Designing an antibody against the chaperone DnaJ

The target is the molecular chaperone DnaJ from Bacillaceae, possibly a single domain of it. The site spans a cysteine-containing loop near the N-terminus, a short strand, and helices bearing acidic and hydrophobic side chains.

Target sequence: MGICRDCFDGKIYDEHHQQYENLDREIIRLTEVSHFSYEEAFKRAIRLYPAVKNCPECNGTGKIGD

Starting antibody Fv: VH: QVQLVQSGAEVKKPGESLKISCKGSGYSINDYLIGWVRQKPGKGLEWVGIIYPKVGYKRYSPSFQGLVTFSADKSSSTAYLQWSSLQASDTAIYYCARIDPSTPASNMDVWGQGTTVTVSS VL: QSVLTQPPSASGTPGQRVTISCSGGSSKFGEAYVNWYQQLPATAPKLLIYNDNNRASGVSDRFSGSKSGTSASLAISGLQSVDEADYFCAAADYSISPGLFGGGTKLTVL

In silico complex, binder last:
Amino acid sequence: MGICRDCFDGKIYDEHHQQYENLDREIIRLTEVSHFSYEEAFKRAIRLYPAVKNCPECNGTGKIGD
Amino acid sequence: QVQLVQSGAEVKKPGESLKISCKGSGYSINDYLIGWVRQKPGKGLEWVGIIYPKVGYKRYSPSFQGLVTFSADKSSSTAYLQWSSLQASDTAIYYCARIDPSTPASNMDVWGQGTTVTVSS
Amino acid sequence: QSVLTQPPSASGTPGQRVTISCSGGSSKFGEAYVNWYQQLPATAPKLLIYNDNNRASGVSDRFSGSKSGTSASLAISGLQSVDEADYFCAAADYSISPGLFGGGTKLTVL
Repeated sequence: MGICRDCFDGKIYDEHHQQYENLDREIIRLTEVSHFSYEEAFKRAIRLYPAVKNCPECNGTGKIGD
Repeated sequence: QVQLVQSGAEVKKPGESLKISCKGSGYSINDYLIGWVRQKPGKGLEWVGIIYPKVGYKRYSPSFQGLVTFSADKSSSTAYLQWSSLQASDTAIYYCARIDPSTPASNMDVWGQGTTVTVSS
Repeated sequence: QSVLTQPPSASGTPGQRVTISCSGGSSKFGEAYVNWYQQLPATAPKLLIYNDNNRASGVSDRFSGSKSGTSASLAISGLQSVDEADYFCAAADYSISPGLFGGGTKLTVL
């Protein structure tokens, strides 16, 4: 039983989501103005603009190998 | 040894589709962002965009929005750049490069050798 | 699309110090990290300097980066014929695409 490596805790970004532009803009601000890493920026931006869908590899569980 | 190895040169006609590849060796492409960079003959470098395969994040430069598509196959550690309909103005060398997601800048520390795409009648 | 401003060319003789400038198109340039890339003839670019003034792994200490106000500089001391290449700066610009390159500077070693 392992962690799904194809997603972030069972979620991936959904580029067709109505909030995706806001998510992308916030990631740009966090990395380019506030100098956060991409990893930290992704964690922060998703809390404000959850433009996500379930990971198809783990079906939203974040885990593989059942 | 960490490498990015790109697919070979392509000669195409306008209107044809094309998918070129960038394979990570010595590391998992899923763990890094991949930047795509274009260089037209005799010209400088231009961002095409970036993809982060781990989380499905994609960002296209405005000049390329709607013209190209990024994708990745995580099991083969390969990223792709794809056109549905090539134009003569797409003639260029296309580079992929990796970006460490744990650092605060878009530092392209390892580059592929480039794929030359020639689009002519 | 948009480019950062670099002189199109620079030159020097072996042993000299040469600087290449880079300036942004917006007031936010002073806040952005600047990277520098070297492109030797017929090769892929190589990262030289990241985050304004840090040398990439394996890069000679003859290369240094700095940034002051709205301008960034790459300096090459002890110029050698092997330094003849194109040099590109890169930075994010909040009002323009998330990734911008300078137009490039062709360095000739005389």

Heavy and light chain residues carry the prefixes H: and L: and are numbered sequentially along each chain; unprefixed residues belong to the target. All structures, and all verdicts on binding, come from computation rather than measurement. Each design is made from and compared with the reference, the best design so far.

L:Glu31 hydrogen-bonds to His35 through its backbone. Would you expect L:E31G to help this binder engage the target?

Prediction: No, engagement seems unaffected. Glycine keeps the backbone bond, which suggests that the glutamate side chain adds little. The reference stays.

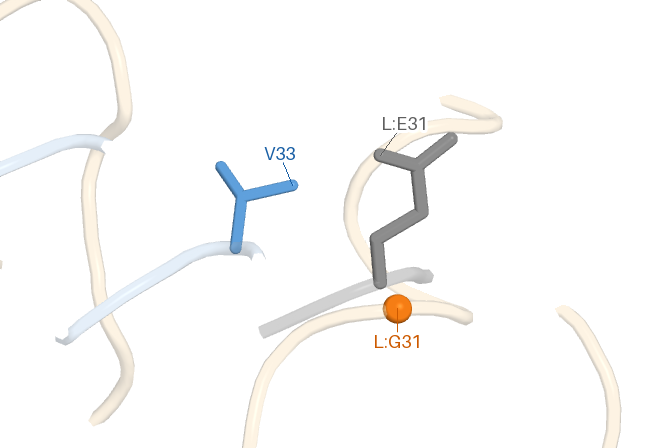
L:E31G near Val33, with the old side chain gray, the new one orange and target residues blue. These views use one predicted model apiece and draw its polar contacts as dashes; a bond that most other predictions lack is treated as absent in the text.

H:Tyr52 packs against Phe42, and L:Tyr33 against His35. H:Arg59 lies against Asp24 and Ile28 and hydrogen-bonds to Tyr38. Does H:Y52N + H:R59V + L:Y33R weaken the interaction?

Prediction: Yes, it weakens it greatly, and the design is dropped. No reliable pose emerges, so new contacts are unknown. Removing two rings and an arginine may cost too much packing, but no single change can be blamed.

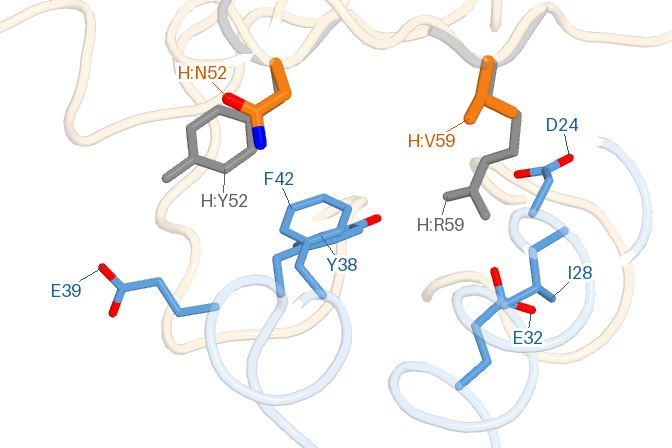
H:R59V + H:Y52N laid onto the reference's pose, near Asp24, Ile28, Tyr38 and Phe42.

H:Ala105, in CDR-H3, makes no lasting contact with the target. Characterise the effect of H:A105G on binding.

Prediction: Favourable, binding improves. The glycine only grazes Tyr38, but contacts shift elsewhere. H:Lys54 reaches Phe8, H:Val55 reaches Cys7 and H:Arg59 forms a salt bridge with Asp24, while H:Tyr52 and H:Tyr57 leave Phe42. A smaller, more flexible residue may let the loops settle better. This design becomes the reference.

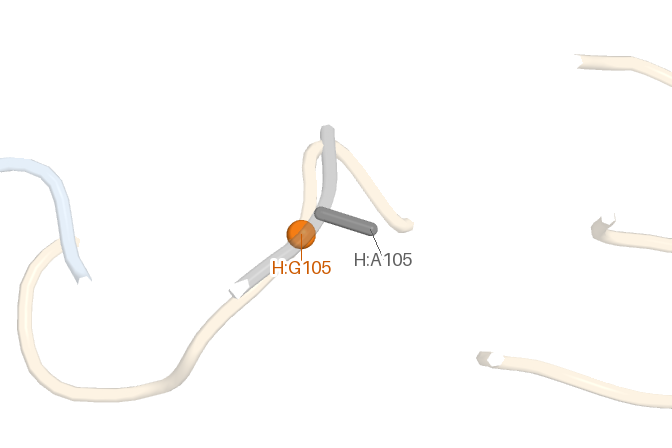
H:A105G, with no target residue close enough to be drawn.

H:Gly56, in CDR-H2, has no consistent target contact. Would you expect H:G56S to destabilise the complex?

Prediction: No, stability likely stays the same. Serine brushes Ile12 and Tyr13, and the salt bridge from H:Arg59 to Asp24 disappears. The change is not kept.

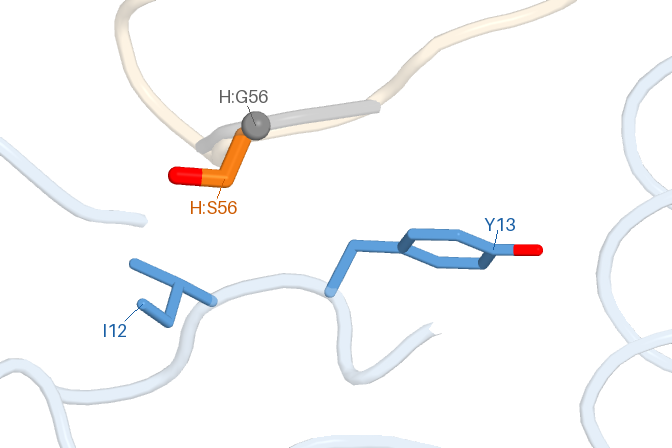
H:G56S beside Ile12 and Tyr13.

The backbone of H:Pro101, in CDR-H3, hydrogen-bonds to Ser37 and to the backbones of Tyr38 and Glu39. Does H:P101L hurt binding?

Prediction: Yes, it hurts binding. Leucine keeps the bonds to Tyr38 and Glu39 but loses Ser37. Packing on Phe42 returns, while H:Lys54 leaves Phe8 and H:Arg59 loses its salt bridge. Proline's rigid ring probably holds the loop in a suitable shape, and it stays.

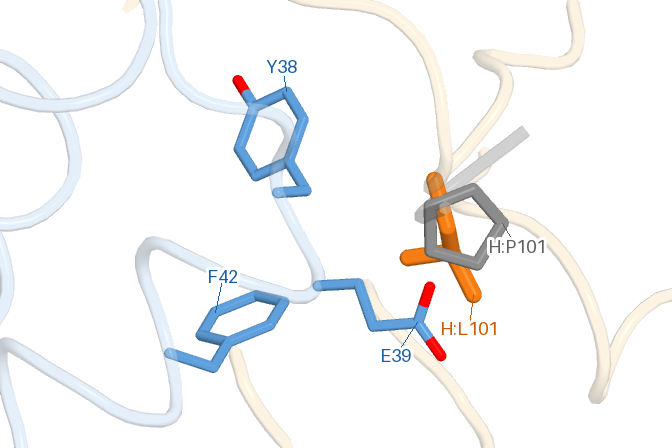
H:P101L near Tyr38, Glu39 and Phe42.

H:Lys54 lies along the target loop from Arg5 to Phe8. H:Arg59 packs against Ile28 and pairs with Asp24. Identify the impact of H:K54V + H:R59N on binding strength.

Prediction: Binding strength decreases. Valine reaches only Asp6 and Cys7, while asparagine hydrogen-bonds to Asp24 without the charge pairing or the Ile28 contact. Both side chains may be too short, though their effects cannot be separated. Neither is kept.

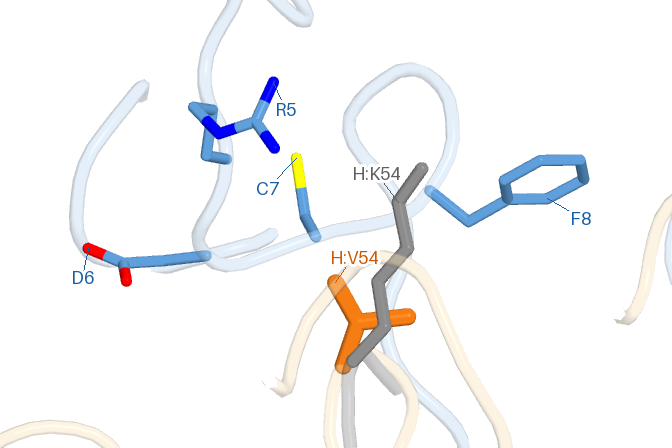
H:K54V against Arg5, Asp6, Cys7 and Phe8.

H:Lys54 therefore still spans Arg5 to Phe8. Would you expect H:K54R to help the binder engage the target?

Prediction: No, engagement seems unaffected. Arginine keeps the packing and adds hydrogen bonds to the backbone of Arg5 and Cys7. However, its positive charge sits close to Arg5, which loses its salt bridge with H:Asp31. Gains and losses may cancel, and the reference stands.

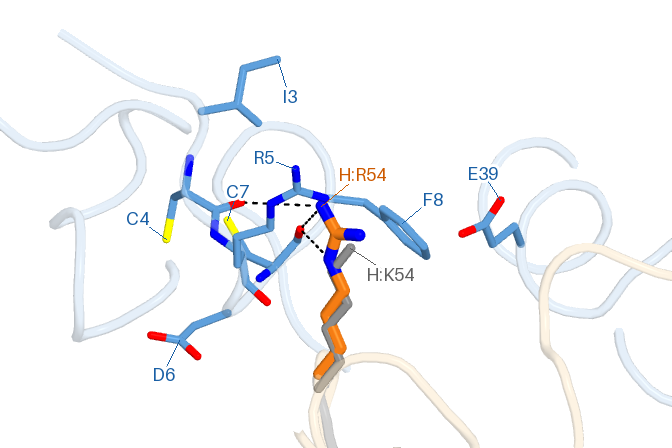
H:K54R along the loop from Ile3 to Phe8.

H:Asn30, in CDR-H1, hydrogen-bonds to Asp6 and the backbone of Arg5. Does H:N30S weaken the interaction?

Prediction: No, the interaction is essentially unaffected. The shorter serine only skims both residues, so these bonds appear dispensable. The reference keeps asparagine.

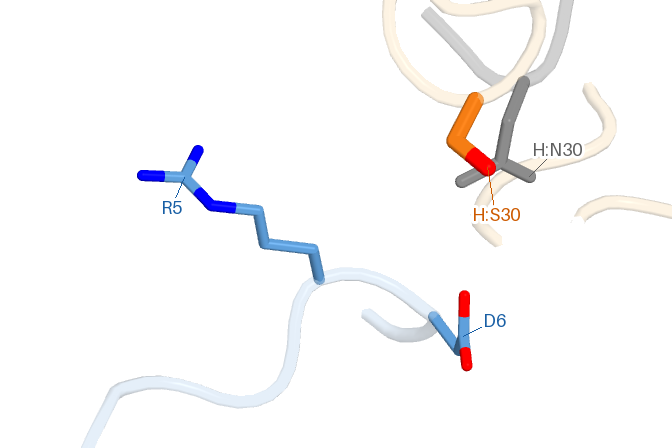
H:N30S beside Arg5 and Asp6.

H:Asp31 forms a salt bridge with Arg5. L:Ala32 just touches His35, and L:Tyr33 packs against it. Characterise the effect of H:D31S + L:A32H + L:Y33K on binding.

Prediction: Neutral, binding is about the same. Serine loses the salt bridge, histidine grazes Glu32, and lysine takes over the packing on His35. H:Tyr52 and H:Tyr57 regain Phe42, perhaps offsetting the losses. These changes are not carried forward.

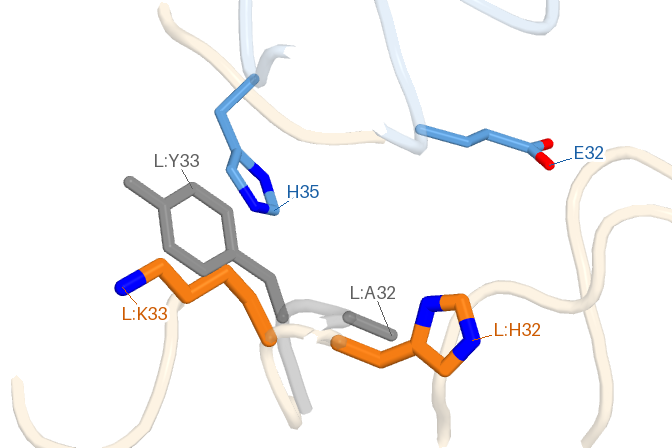
L:Y33K + L:A32H near Glu32 and His35.

H:Tyr52 now rests on Phe8, and L:Glu31 still bonds to His35 through its backbone. Would you expect H:Y52M + L:E31D to destabilise the complex?

Prediction: No, the complex is likely stabilised. Both contacts persist, and framework residue H:Lys74 gains a hydrogen bond to the backbone of Asp6. Flexible, nonpolar methionine may fit Phe8 better, but neither change is tested alone. Both enter the reference.

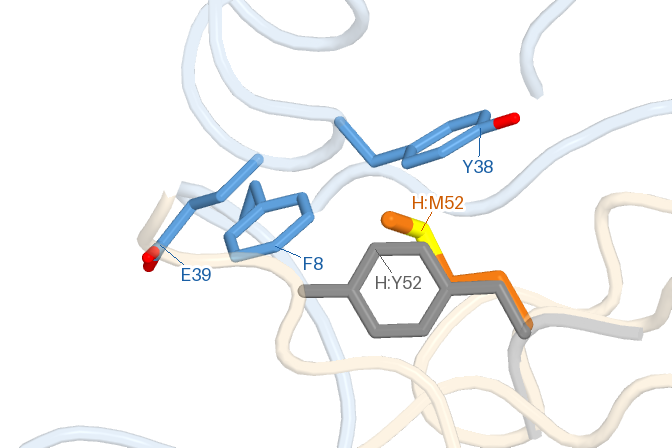
H:Y52M near Phe8, Tyr38 and Glu39.

H:Val55 nestles among Cys7, Phe8, Ile12 and Phe42, with a backbone bond to Tyr13. H:Arg59 pairs with Asp24 and touches Ile28, and H:Ser106 hydrogen-bonds to Tyr38. Does H:V55F + H:R59F + H:S106T hurt binding?

Prediction: Yes, it hurts binding badly. H:Phe55 reaches further, to Lys11, Ile46 and Val52, and threonine adds a bond to Glu32. But H:Phe59 cannot pair with Asp24, H:Tyr57 loses that residue too, and H:Lys58 loses its salt bridge with Glu15. The added bulk may push CDR-H2 away from its acidic partners. The design is dropped.

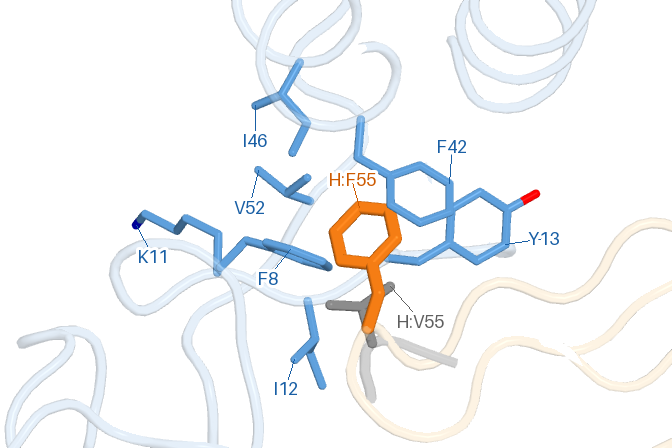
H:V55F among Phe8, Lys11, Ile12, Tyr13, Phe42, Ile46 and Val52.

H:Asn30 hydrogen-bonds to Asp6, and H:Met52 packs against Phe8. H:Tyr57 lies against Tyr13, Asp24 and Ile27, hydrogen-bonding to Asp24. Identify the impact of H:N30R + H:M52V + H:Y57H on binding strength.

Prediction: Binding strength decreases. Arginine pairs with Asp6 but approaches the like-charged Arg5. Valine trades Phe8 for Tyr38. Histidine bonds to Tyr13, Asp24 and Tyr38 but leaves Ile27, and the Glu15 salt bridge breaks. The new polar contacts may not repay the lost hydrophobic packing. The reference is unchanged.

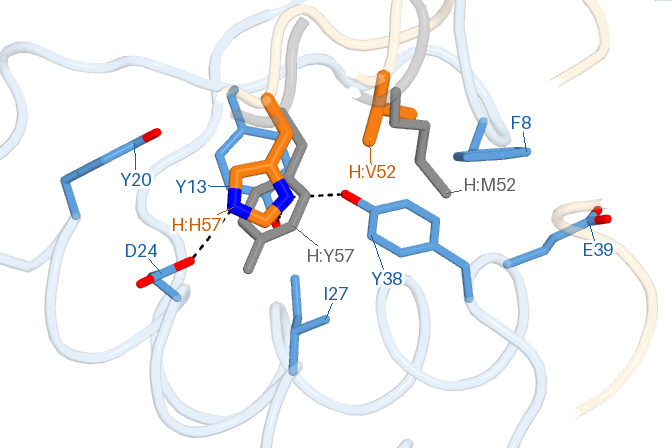
H:Y57H + H:M52V near Phe8, Tyr13, Asp24, Ile27 and Tyr38.

H:Leu33 packs against Tyr38 and H:Pro104 against His35, which also bonds to the backbone of L:Asp31. Would you expect H:L33I + H:P104L + L:D31R to help the binder engage the target?

Prediction: No, it should hinder engagement severely. Isoleucine and arginine keep the old contacts, H:Leu104 shifts to Phe36, and H:Ser106 loses its bond to Tyr38. Removing proline may reshape CDR-H3, but these modest shifts do not explain so large a drop. None of the changes is kept.

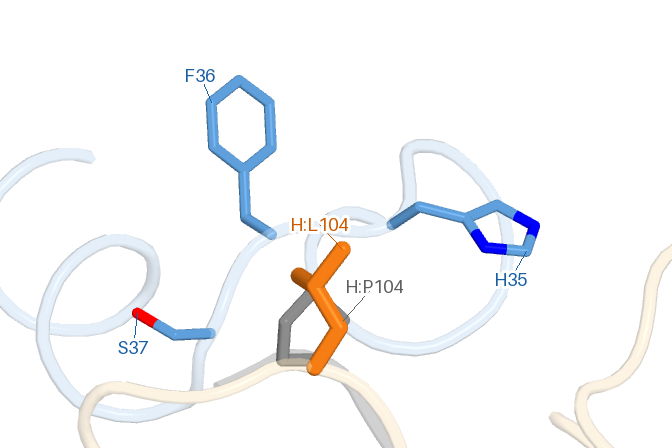
H:P104L near His35, Phe36 and Ser37.

H:Lys54 covers Arg5 to Phe8, H:Thr103 grazes Ser37, and L:Ala92 packs against Glu32. Does H:K54R + H:T103Q + L:A92S weaken the interaction?

Prediction: No, the interaction tightens. Arginine hydrogen-bonds to the backbone of Cys4, Arg5 and Cys7, this time leaving the H:Asp31 salt bridge intact. Glutamine and serine keep their predecessors' contacts, while H:Pro104 leaves His35. The new bonds may help, but H:K54R alone was neutral earlier, so the credit belongs to the combination. It becomes the reference.

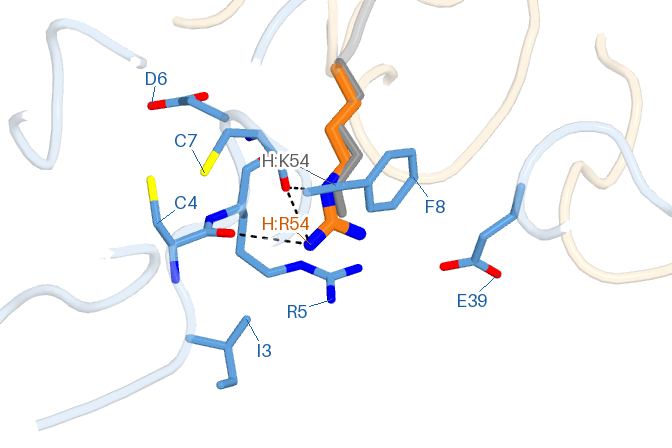
H:K54R beside Cys4, Arg5, Asp6, Cys7 and Phe8.

In this reference, H:Gly56 lightly touches Tyr13. Characterise the effect of H:G56S on binding.

Prediction: Unfavourable, binding suffers greatly, so glycine stays. Serine again brushes Ile12 and Tyr13, and the backbone of H:Lys58 gains a bond to Tyr20. These contacts do not explain the loss. The same change was neutral before, so its effect seems to depend on the residues around it.

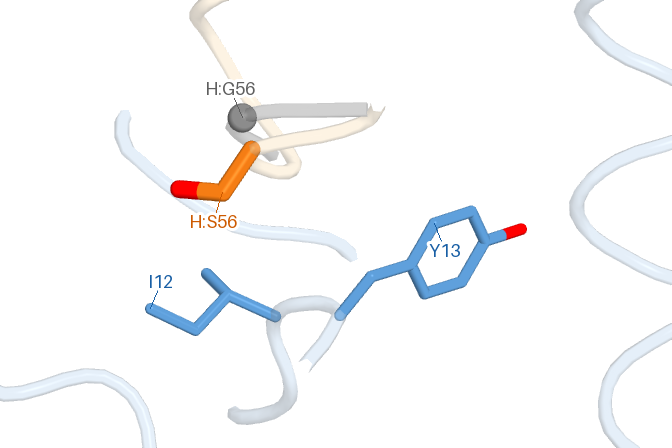
H:G56S next to Ile12 and Tyr13.

The best design overall carries H:Y52M + H:K54R + H:T103Q + H:A105G + L:E31D + L:A92S. It has a confidently modelled interface and is predicted to bind far better than the start.

Final sequence: VH: QVQLVQSGAEVKKPGESLKISCKGSGYSINDYLIGWVRQKPGKGLEWVGIIMPRVGYKRYSPSFQGLVTFSADKSSSTAYLQWSSLQASDTAIYYCARIDPSQPGSNMDVWGQGTTVTVSS VL: QSVLTQPPSASGTPGQRVTISCSGGSSKFGDAYVNWYQQLPATAPKLLIYNDNNRASGVSDRFSGSKSGTSASLAISGLQSVDEADYFCAASDYSISPGLFGGGTKLTVL

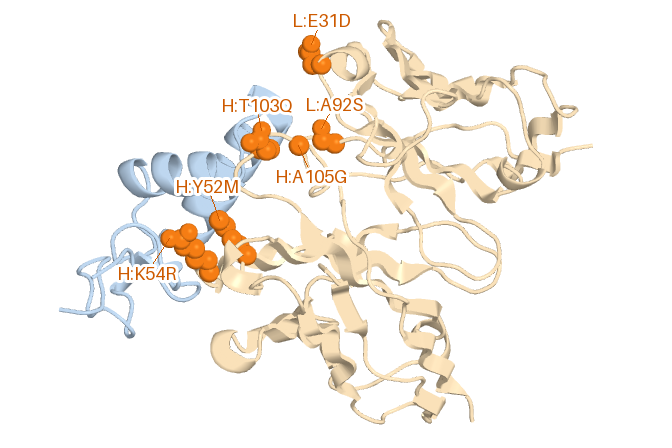
The final complex, with the target pale blue, the binder pale orange and side chains that differ from the start as orange spheres.

The predictions favour an interface carried largely by CDR-H2. They suggest a flexible hydrophobe at H:52 against Phe8, a long basic side chain at H:54 along the cysteine loop, and a compact valine at H:55 among Phe8, Ile12 and Phe42. Glycine is the safer choice at H:56. H:Tyr57, H:Lys58 and H:Arg59 suit the mixed acidic and hydrophobic surface of Glu15, Asp24, Ile27 and Ile28. Every design replacing H:Arg59 is predicted to bind worse, although each has other changes too.

Around Tyr38, the models favour keeping the hydrophobic H:Leu33 and H:Ile50, with proline at H:101 and glycine at H:105. H:30, H:31 and L:31 to L:33 appear more tolerant. The predictions argue against replacing the CDR-H3 prolines with leucine, shortening the long side chains of CDR-H2 together, or adding aromatic bulk at the expense of salt bridges. More contacts do not necessarily improve predicted binding, and a change tolerated in one design needs checking again in the next.